Target, the plasmid stabilization system protein ParE from Desulfomicrobium: MLSIKWTPPARQDILEAAKHALEEDPAKAAKLAATIFKAVEQLALFPGSAPPGRIEGTRQLNLPKLPFVIVYKIGFTELHILRILHNSRHPGHQNVP

Starting design, a 65-residue minibinder: GEEEEEALSAKLKAAITLLKLIKKLREYSSDEDASPEQRKRIKEYEAKLENFYERTMEEAEKAAQ

This is the structural model for those sequences.
Amino acid sequence: MLSIKWTPPARQDILEAAKHALEEDPAKAAKLAATIFKAVEQLALFPGSAPPGRIEGTRQLNLPKLPFVIVYKIGFTELHILRILHNSRHPGHQNVP
Amino acid sequence: GEEEEEALSAKLKAAITLLKLIKKLREYSSDEDASPEQRKRIKEYEAKLENFYERTMEEAEKAAQ
Repeated sequence: MLSIKWTPPARQDILEAAKHALEEDPAKAAKLAATIFKAVEQLALFPGSAPPGRIEGTRQLNLPKLPFVIVYKIGFTELHILRILHNSRHPGHQNVP
Repeated sequence: GEEEEEALSAKLKAAITLLKLIKKLREYSSDEDASPEQRKRIKEYEAKLENFYERTMEEAEKAAQ
């Protein structure tokens, strides 16, 4: 199992998503956060389970029940979480390398 | 009533879960590469979630009196 590392942009992304969801419904915010964290933990166990992303060296996991994509990179001993992007609000090419 | 108590319980559970999220992110994160602007925004978002937790705890304590 790879160790998990969250980049500053990814940390900002999930916190912003949780804050936005909290404005609608606290239970929705909690469920969103828990779902994303659980998916990240699964990626640490099975890092190759998502297809390559558009940016070289990255992979993208589309969450089946949330409008979010996890952008990550497989390191030697670490899983790097690069971005947590909202599908309908993805503003062009802001994925990390 | 019973519906109000259930709503507060759900809100409290959500607040605890969100606080755990903040703590886990701090453990799994490196701030060494963060810009001052990124650090500011992260702290702002964390503060909003922490404030929600604090207010929810106050509501729960008040309801128990």

The site is a mostly helical face of the target. It runs from the strand ending at W6, past P8, R11 and Q12, to a largely nonpolar stretch that includes I14, L15, L22, P26, A30 and F37. The binder covers it with two helices and their connecting loop. Below, residues belong to the binder unless identified as the target's. All structures and outcomes are computed predictions, not laboratory measurements.

## Design 1: Q38V

In essence, Q38V pushes predicted binding sharply downward. Q38, in the second helix, only grazes target P8, P9 and Q12, and the valine variant has no reliable placement. Such light contacts do not explain the loss, though valine's branched side chain may suit the helix poorly.

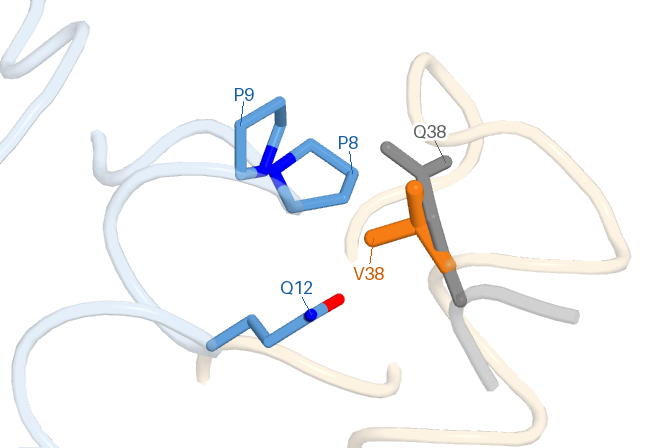
Q38V overlaid on the earlier pose near target P8, P9 and Q12, with the old side chain gray, the new one orange and target residues blue. Each close-up shows one of several predicted models, with close polar atoms joined by dashes; the text goes by what most predictions agree on, which may be fewer bonds.

## Design 2: L18Y/L49K

If L18Y/L49K is made, binding is predicted to be much poorer. L18 in the first helix rests on target A29, and L49 in the second on target A18 and K19. After the edits, no convincing complex emerges. Tyrosine may be too bulky, or lysine may be repelled by target K19; the pair cannot separate these possibilities.

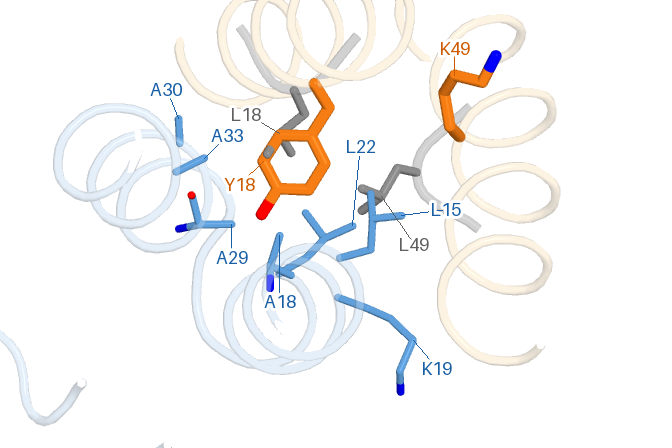
L18Y/L49K overlaid on the earlier pose, with target A18, K19, L22 and A29.

## Design 3: D31H/E46G

With D31H/E46G, modelled binding drops steeply. D31 in the loop and E46 in the second helix both form salt bridges with target R11, and E46 also touches target L15. The variant's position is uncertain. Losing both acids could matter, as could putting flexible glycine in a helix.

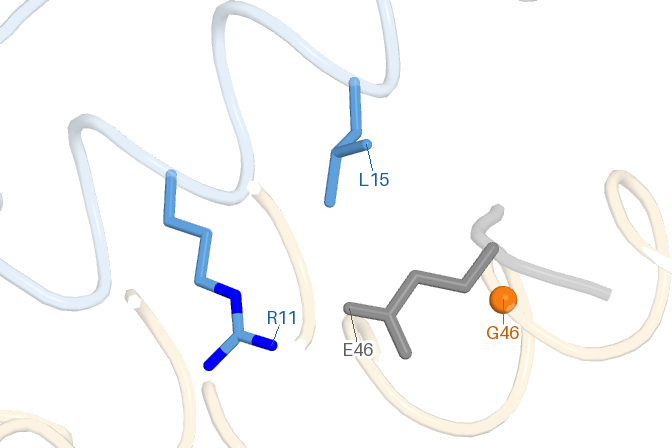
E46G overlaid on the earlier pose, with target R11 and L15.

## Design 4: E46V

E46V alone sends predicted binding far downward, again without a dependable pose. Valine could offer target L15 a nonpolar surface, but it cannot pair with target R11. Like glycine, it also favors a helix less than glutamate does, so charge and helix stability are both plausible causes. The starting design remains the running best.

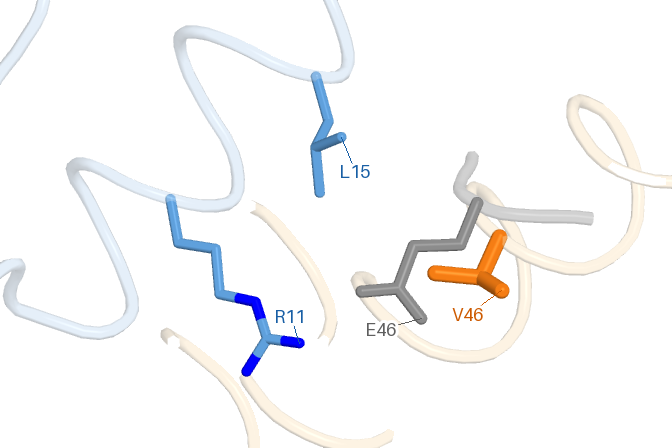
E46V overlaid on the earlier pose, with target R11 and L15.

## Design 5: R39D

If R39D is made, binding is expected to be better. Neither side chain at this second-helix position keeps steady contact with the target, so the effect is probably indirect. In the loop, S30 gains hydrogen bonds to the backbone of target W6, and E32 meets target P8. Meanwhile, D31 loses its salt bridge, and Y28 stops packing against target W6 and F37. The new loop contacts may outweigh these losses. R39D is carried forward.

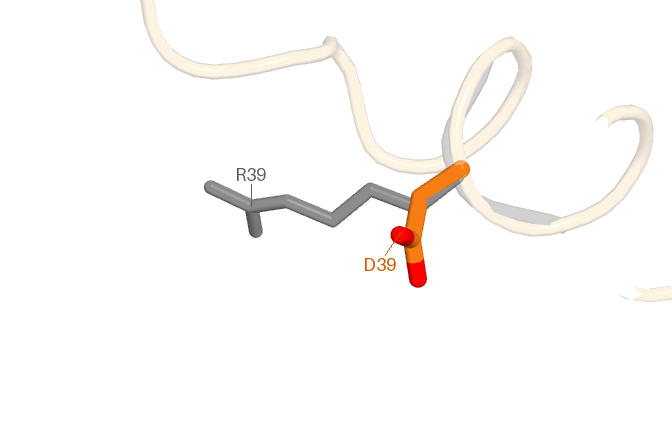
R39D, with no target residue near enough to be drawn.

## Design 6: Q38V

Repeated on the new running best, Q38V lowers modelled binding greatly. Valine rests against target P8, which glutamine only brushed, and Y28 regains its packing. However, S30 loses its backbone pairing with target W6, and L21 and L25 leave target I14 and L15, respectively. The edit seems to unsettle the interface well beyond its own position.

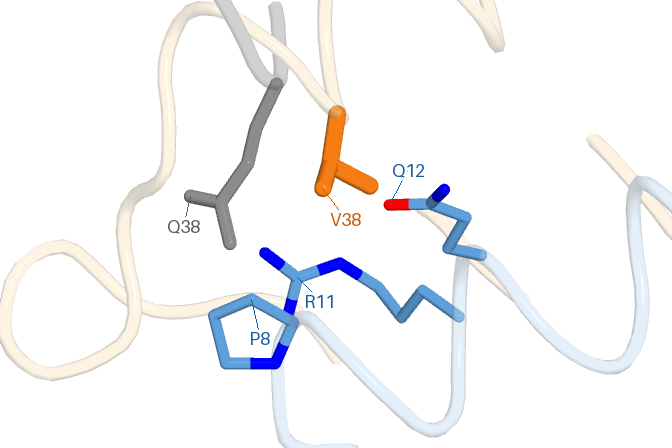
Q38V with the old binder overlaid on the new pose, beside target P8, R11 and Q12.

## Design 7: T17L/Q38V

T17L/Q38V pushes predicted binding a long way down. In the first helix, leucine keeps threonine's contact with target A30, while V38 lies against target P8 and Q12. S30 loses its hydrogen bonds to target W6, and E32 leaves target P8. Since Q38V is very costly by itself, this says little about T17L.

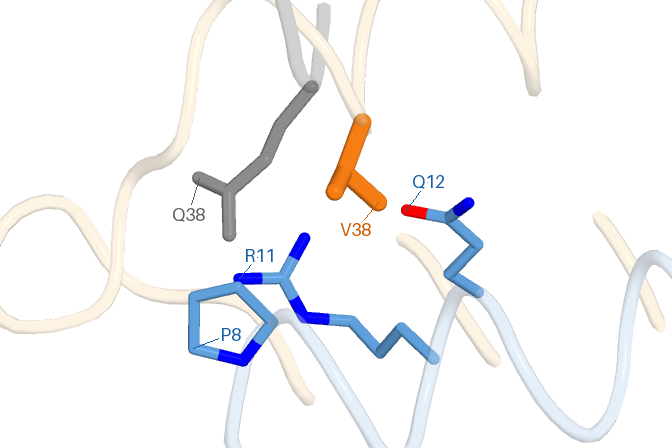
Q38V with the old binder overlaid on the new pose, near target P8, R11 and Q12.

## Design 8: Y28H/E32G

If Y28H/E32G is made, binding is expected to be far poorer. Y28, at the end of the first helix, touches target I4 and shares a backbone hydrogen bond with target W6, while E32 rests on target P8. The variant finds no trustworthy pose. A smaller ring or a looser loop could be responsible.

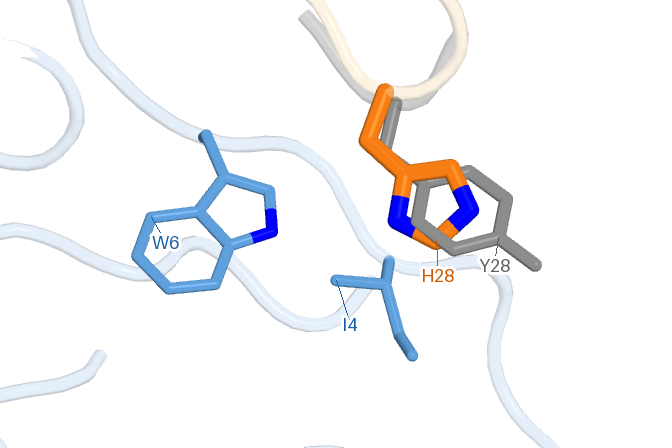
Y28H beside target I4 and W6.

## Design 9: L18S/L25G

With L18S/L25G, modelled binding falls heavily, and the complex cannot be placed with confidence. L18 covers target A29 and A30, while L25 sits among target W6, I14, L15 and F37. Serine and glycine cannot fill these spaces, so the first helix probably loses much of its hydrophobic grip, though each edit's share is unknown.

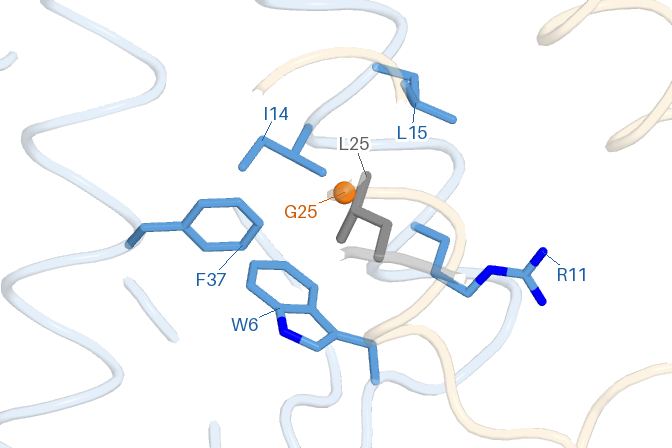
L25G overlaid on the earlier pose, with target W6, R11, I14, L15 and F37.

## Design 10: S30I

S30I moves predicted binding downward. Isoleucine touches target T7, but serine's hydrogen bonds to target W6 disappear, and S29 slips away from target R11. Y28 again packs against target W6 and F37, without a net benefit. A small polar residue probably lets this loop approach the target strand more closely.

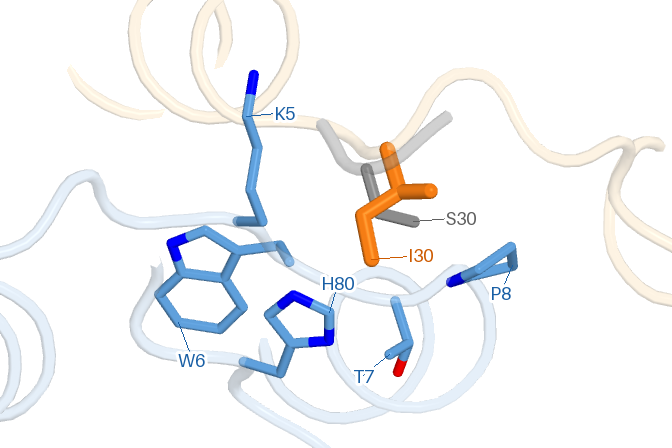
S30I beside target K5, W6, T7 and P8.

## Design 11: K24M/S29A

If K24M/S29A is made, predicted binding is better. Methionine keeps lysine's contact with target F37, offering that aromatic ring a flexible, uncharged neighbor. Alanine stays against target R11 but gives up serine's hydrogen bond to it. Elsewhere, L18 gains target L22, L25 gains target R11, and L49 gains target K19. Closer packing may explain the improvement, though neither edit is isolated. Both join the running best.

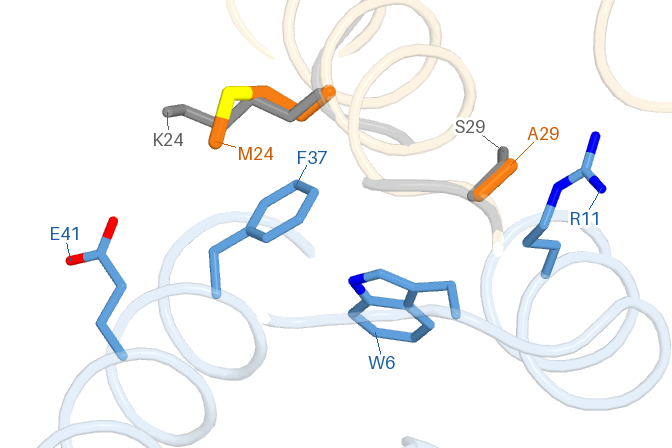
K24M/S29A with target W6, R11, F37 and E41.

## Design 12: T17A/Y45F

With T17A/Y45F, modelled binding drops markedly. Alanine only skims target A30, where threonine packed. In the second helix, phenylalanine keeps target L15 and K19 and reaches target A18, but lacks the hydroxyl for tyrosine's hydrogen bond to target E16. L25 also loses target L15 and F37. Either edit could be shifting the binder out of its favored fit.

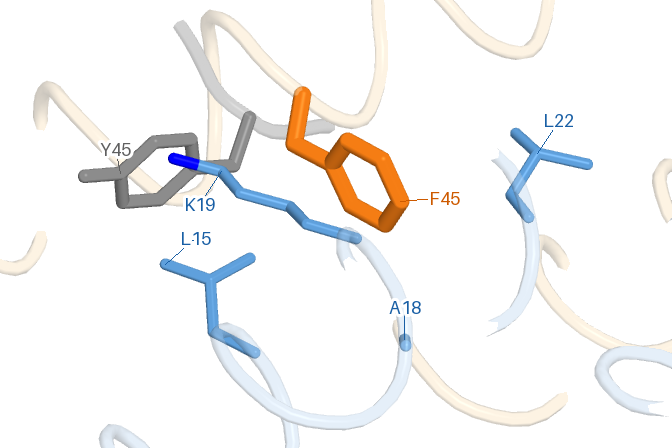
Y45F with the old binder overlaid on the new pose, among target L15, A18, K19 and L22.

## Design 13: R41I/I42A

R41I/I42A drives predicted binding strongly downward and leaves the pose unresolved. R41 lies along target Q12, and I42 fits against target R11, Q12 and L15. Shortening both side chains probably weakens the second helix's hold on this patch.

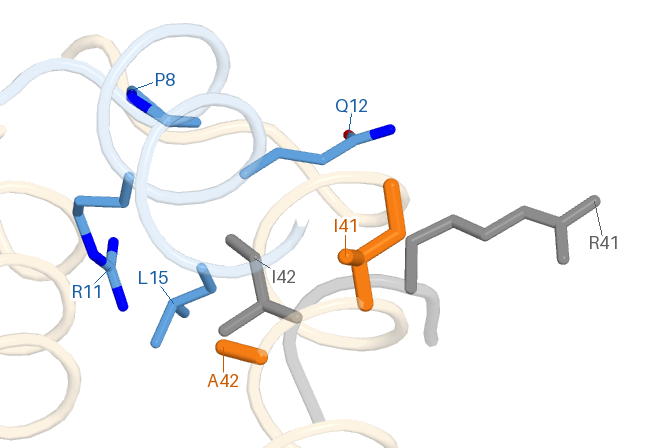
R41I/I42A overlaid on the earlier pose, with target P8, R11, Q12 and L15.

## Design 14: T17L/Y28H

If T17L/Y28H is made, binding is expected to improve. Leucine keeps target A30 and extends to target F37. Histidine preserves the backbone hydrogen bond with target W6, which needs no particular side chain. K13 now meets target A30, K20 meets target F37 and M24 meets target W6, while L21 and L25 leave target F37.

Leucine's longer nonpolar reach is a plausible contributor, but the credit belongs to the pair, and both edits are carried forward. Each appeared earlier in an unfavorable pair, which shows how a partner can mask an acceptable edit. E32G now looks the likelier cause of the loss in design 8, although the background differs.

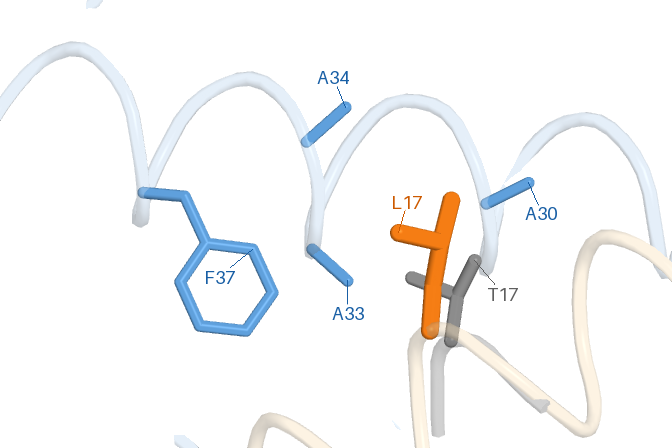
T17L beside target A30, A33, A34 and F37.

## Design 15: K20R

With K20R, modelled binding declines. Both side chains lie against target F37 from the first helix, and both are positively charged. The contacts do not account for the difference.

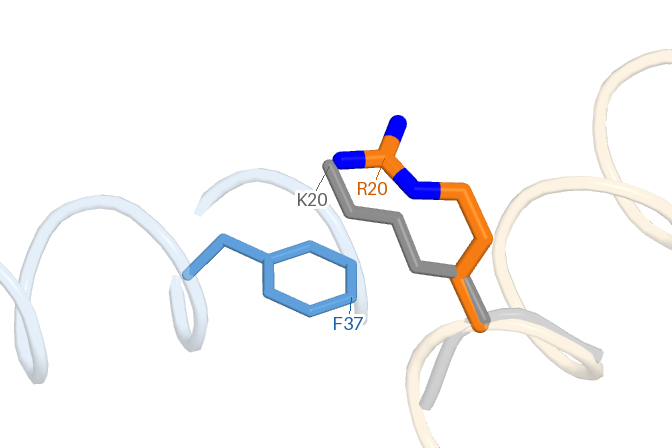
K20R beside target F37.

## Design 16: I42V/L49A

I42V/L49A pushes predicted binding substantially downward. Valine retains target L15 but loses target R11 and Q12, and alanine no longer reaches target A18 or K19. R41 also leaves target Q12, and E46 leaves target L15. Together, the smaller side chains appear to loosen the second helix along its length.

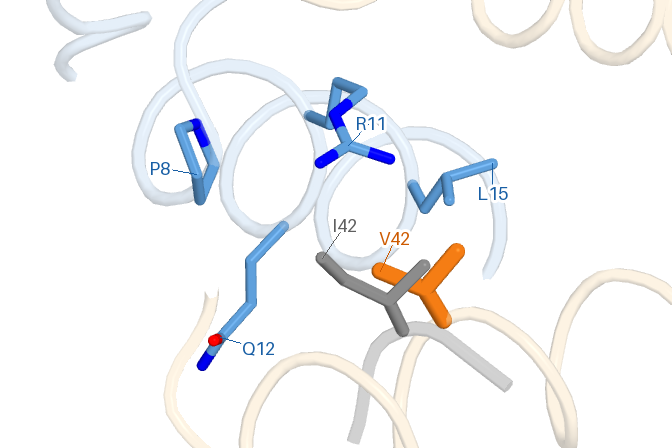
I42V with target P8, R11, Q12 and L15.

## Design 17: K20L/A29S

If K20L/A29S is made, predicted binding is comparable. Leucine takes over lysine's contact with target F37, and serine restores the hydrogen bond to target R11. Unless the edits cancel, both positions have some latitude, which hints that K24M mattered more than S29A in design 11. The running best is unchanged.

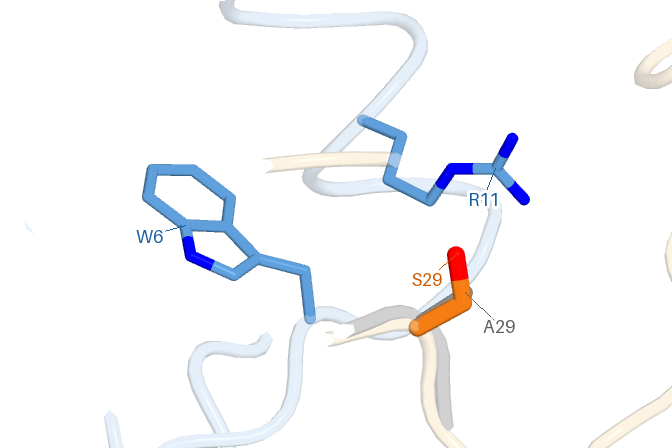
A29S with target W6 and R11.

## What the target favors

The overall best is design 14, which carries T17L/K24M/Y28H/S29A/R39D and is predicted to bind far better than the start, with a confidently modelled interface.

Its sequence: GEEEEEALSAKLKAAILLLKLIKMLREHASDEDASPEQDKRIKEYEAKLENFYERTMEEAEKAAQ

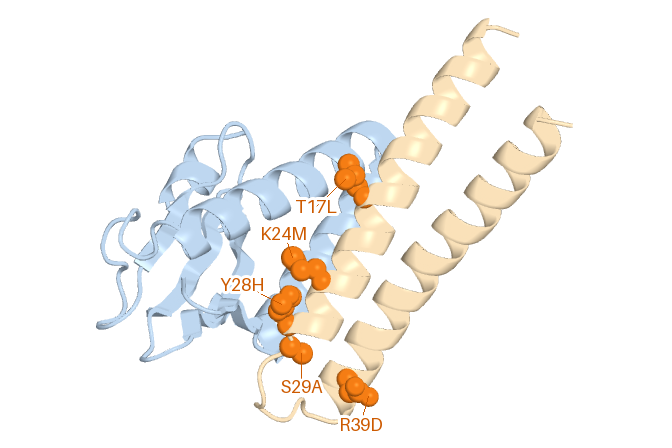
The whole final complex, with the target pale blue, the binder pale orange and side chains that differ from the start as orange spheres.

On the first helix, the predictions favor sizeable nonpolar side chains: L17 and M24 around target F37, L18 against target L22 and A29, and L21 and L25 over the patch formed by target W6, I14 and L15. Around the loop, they favor backbone pairing from positions 28 and 30 to target W6, with serine at 30 and E32 beside target P8. Position 29 accommodates alanine or serine.

On the second helix, they favor full-sized I42 and L49, R41 along target Q12, and Y45 with its hydrogen bond to target E16. Glutamate is preferred to valine at 46, although in the final complex it packs on target L15 without its original salt bridge. Aspartate is preferred to arginine at 39, apparently indirectly.

The single edits to avoid are Q38V, E46V, S30I and K20R. The paired edits also argue, less directly, against introducing glycine, placing lysine beside target K19, or shrinking the side chains that fill the interface.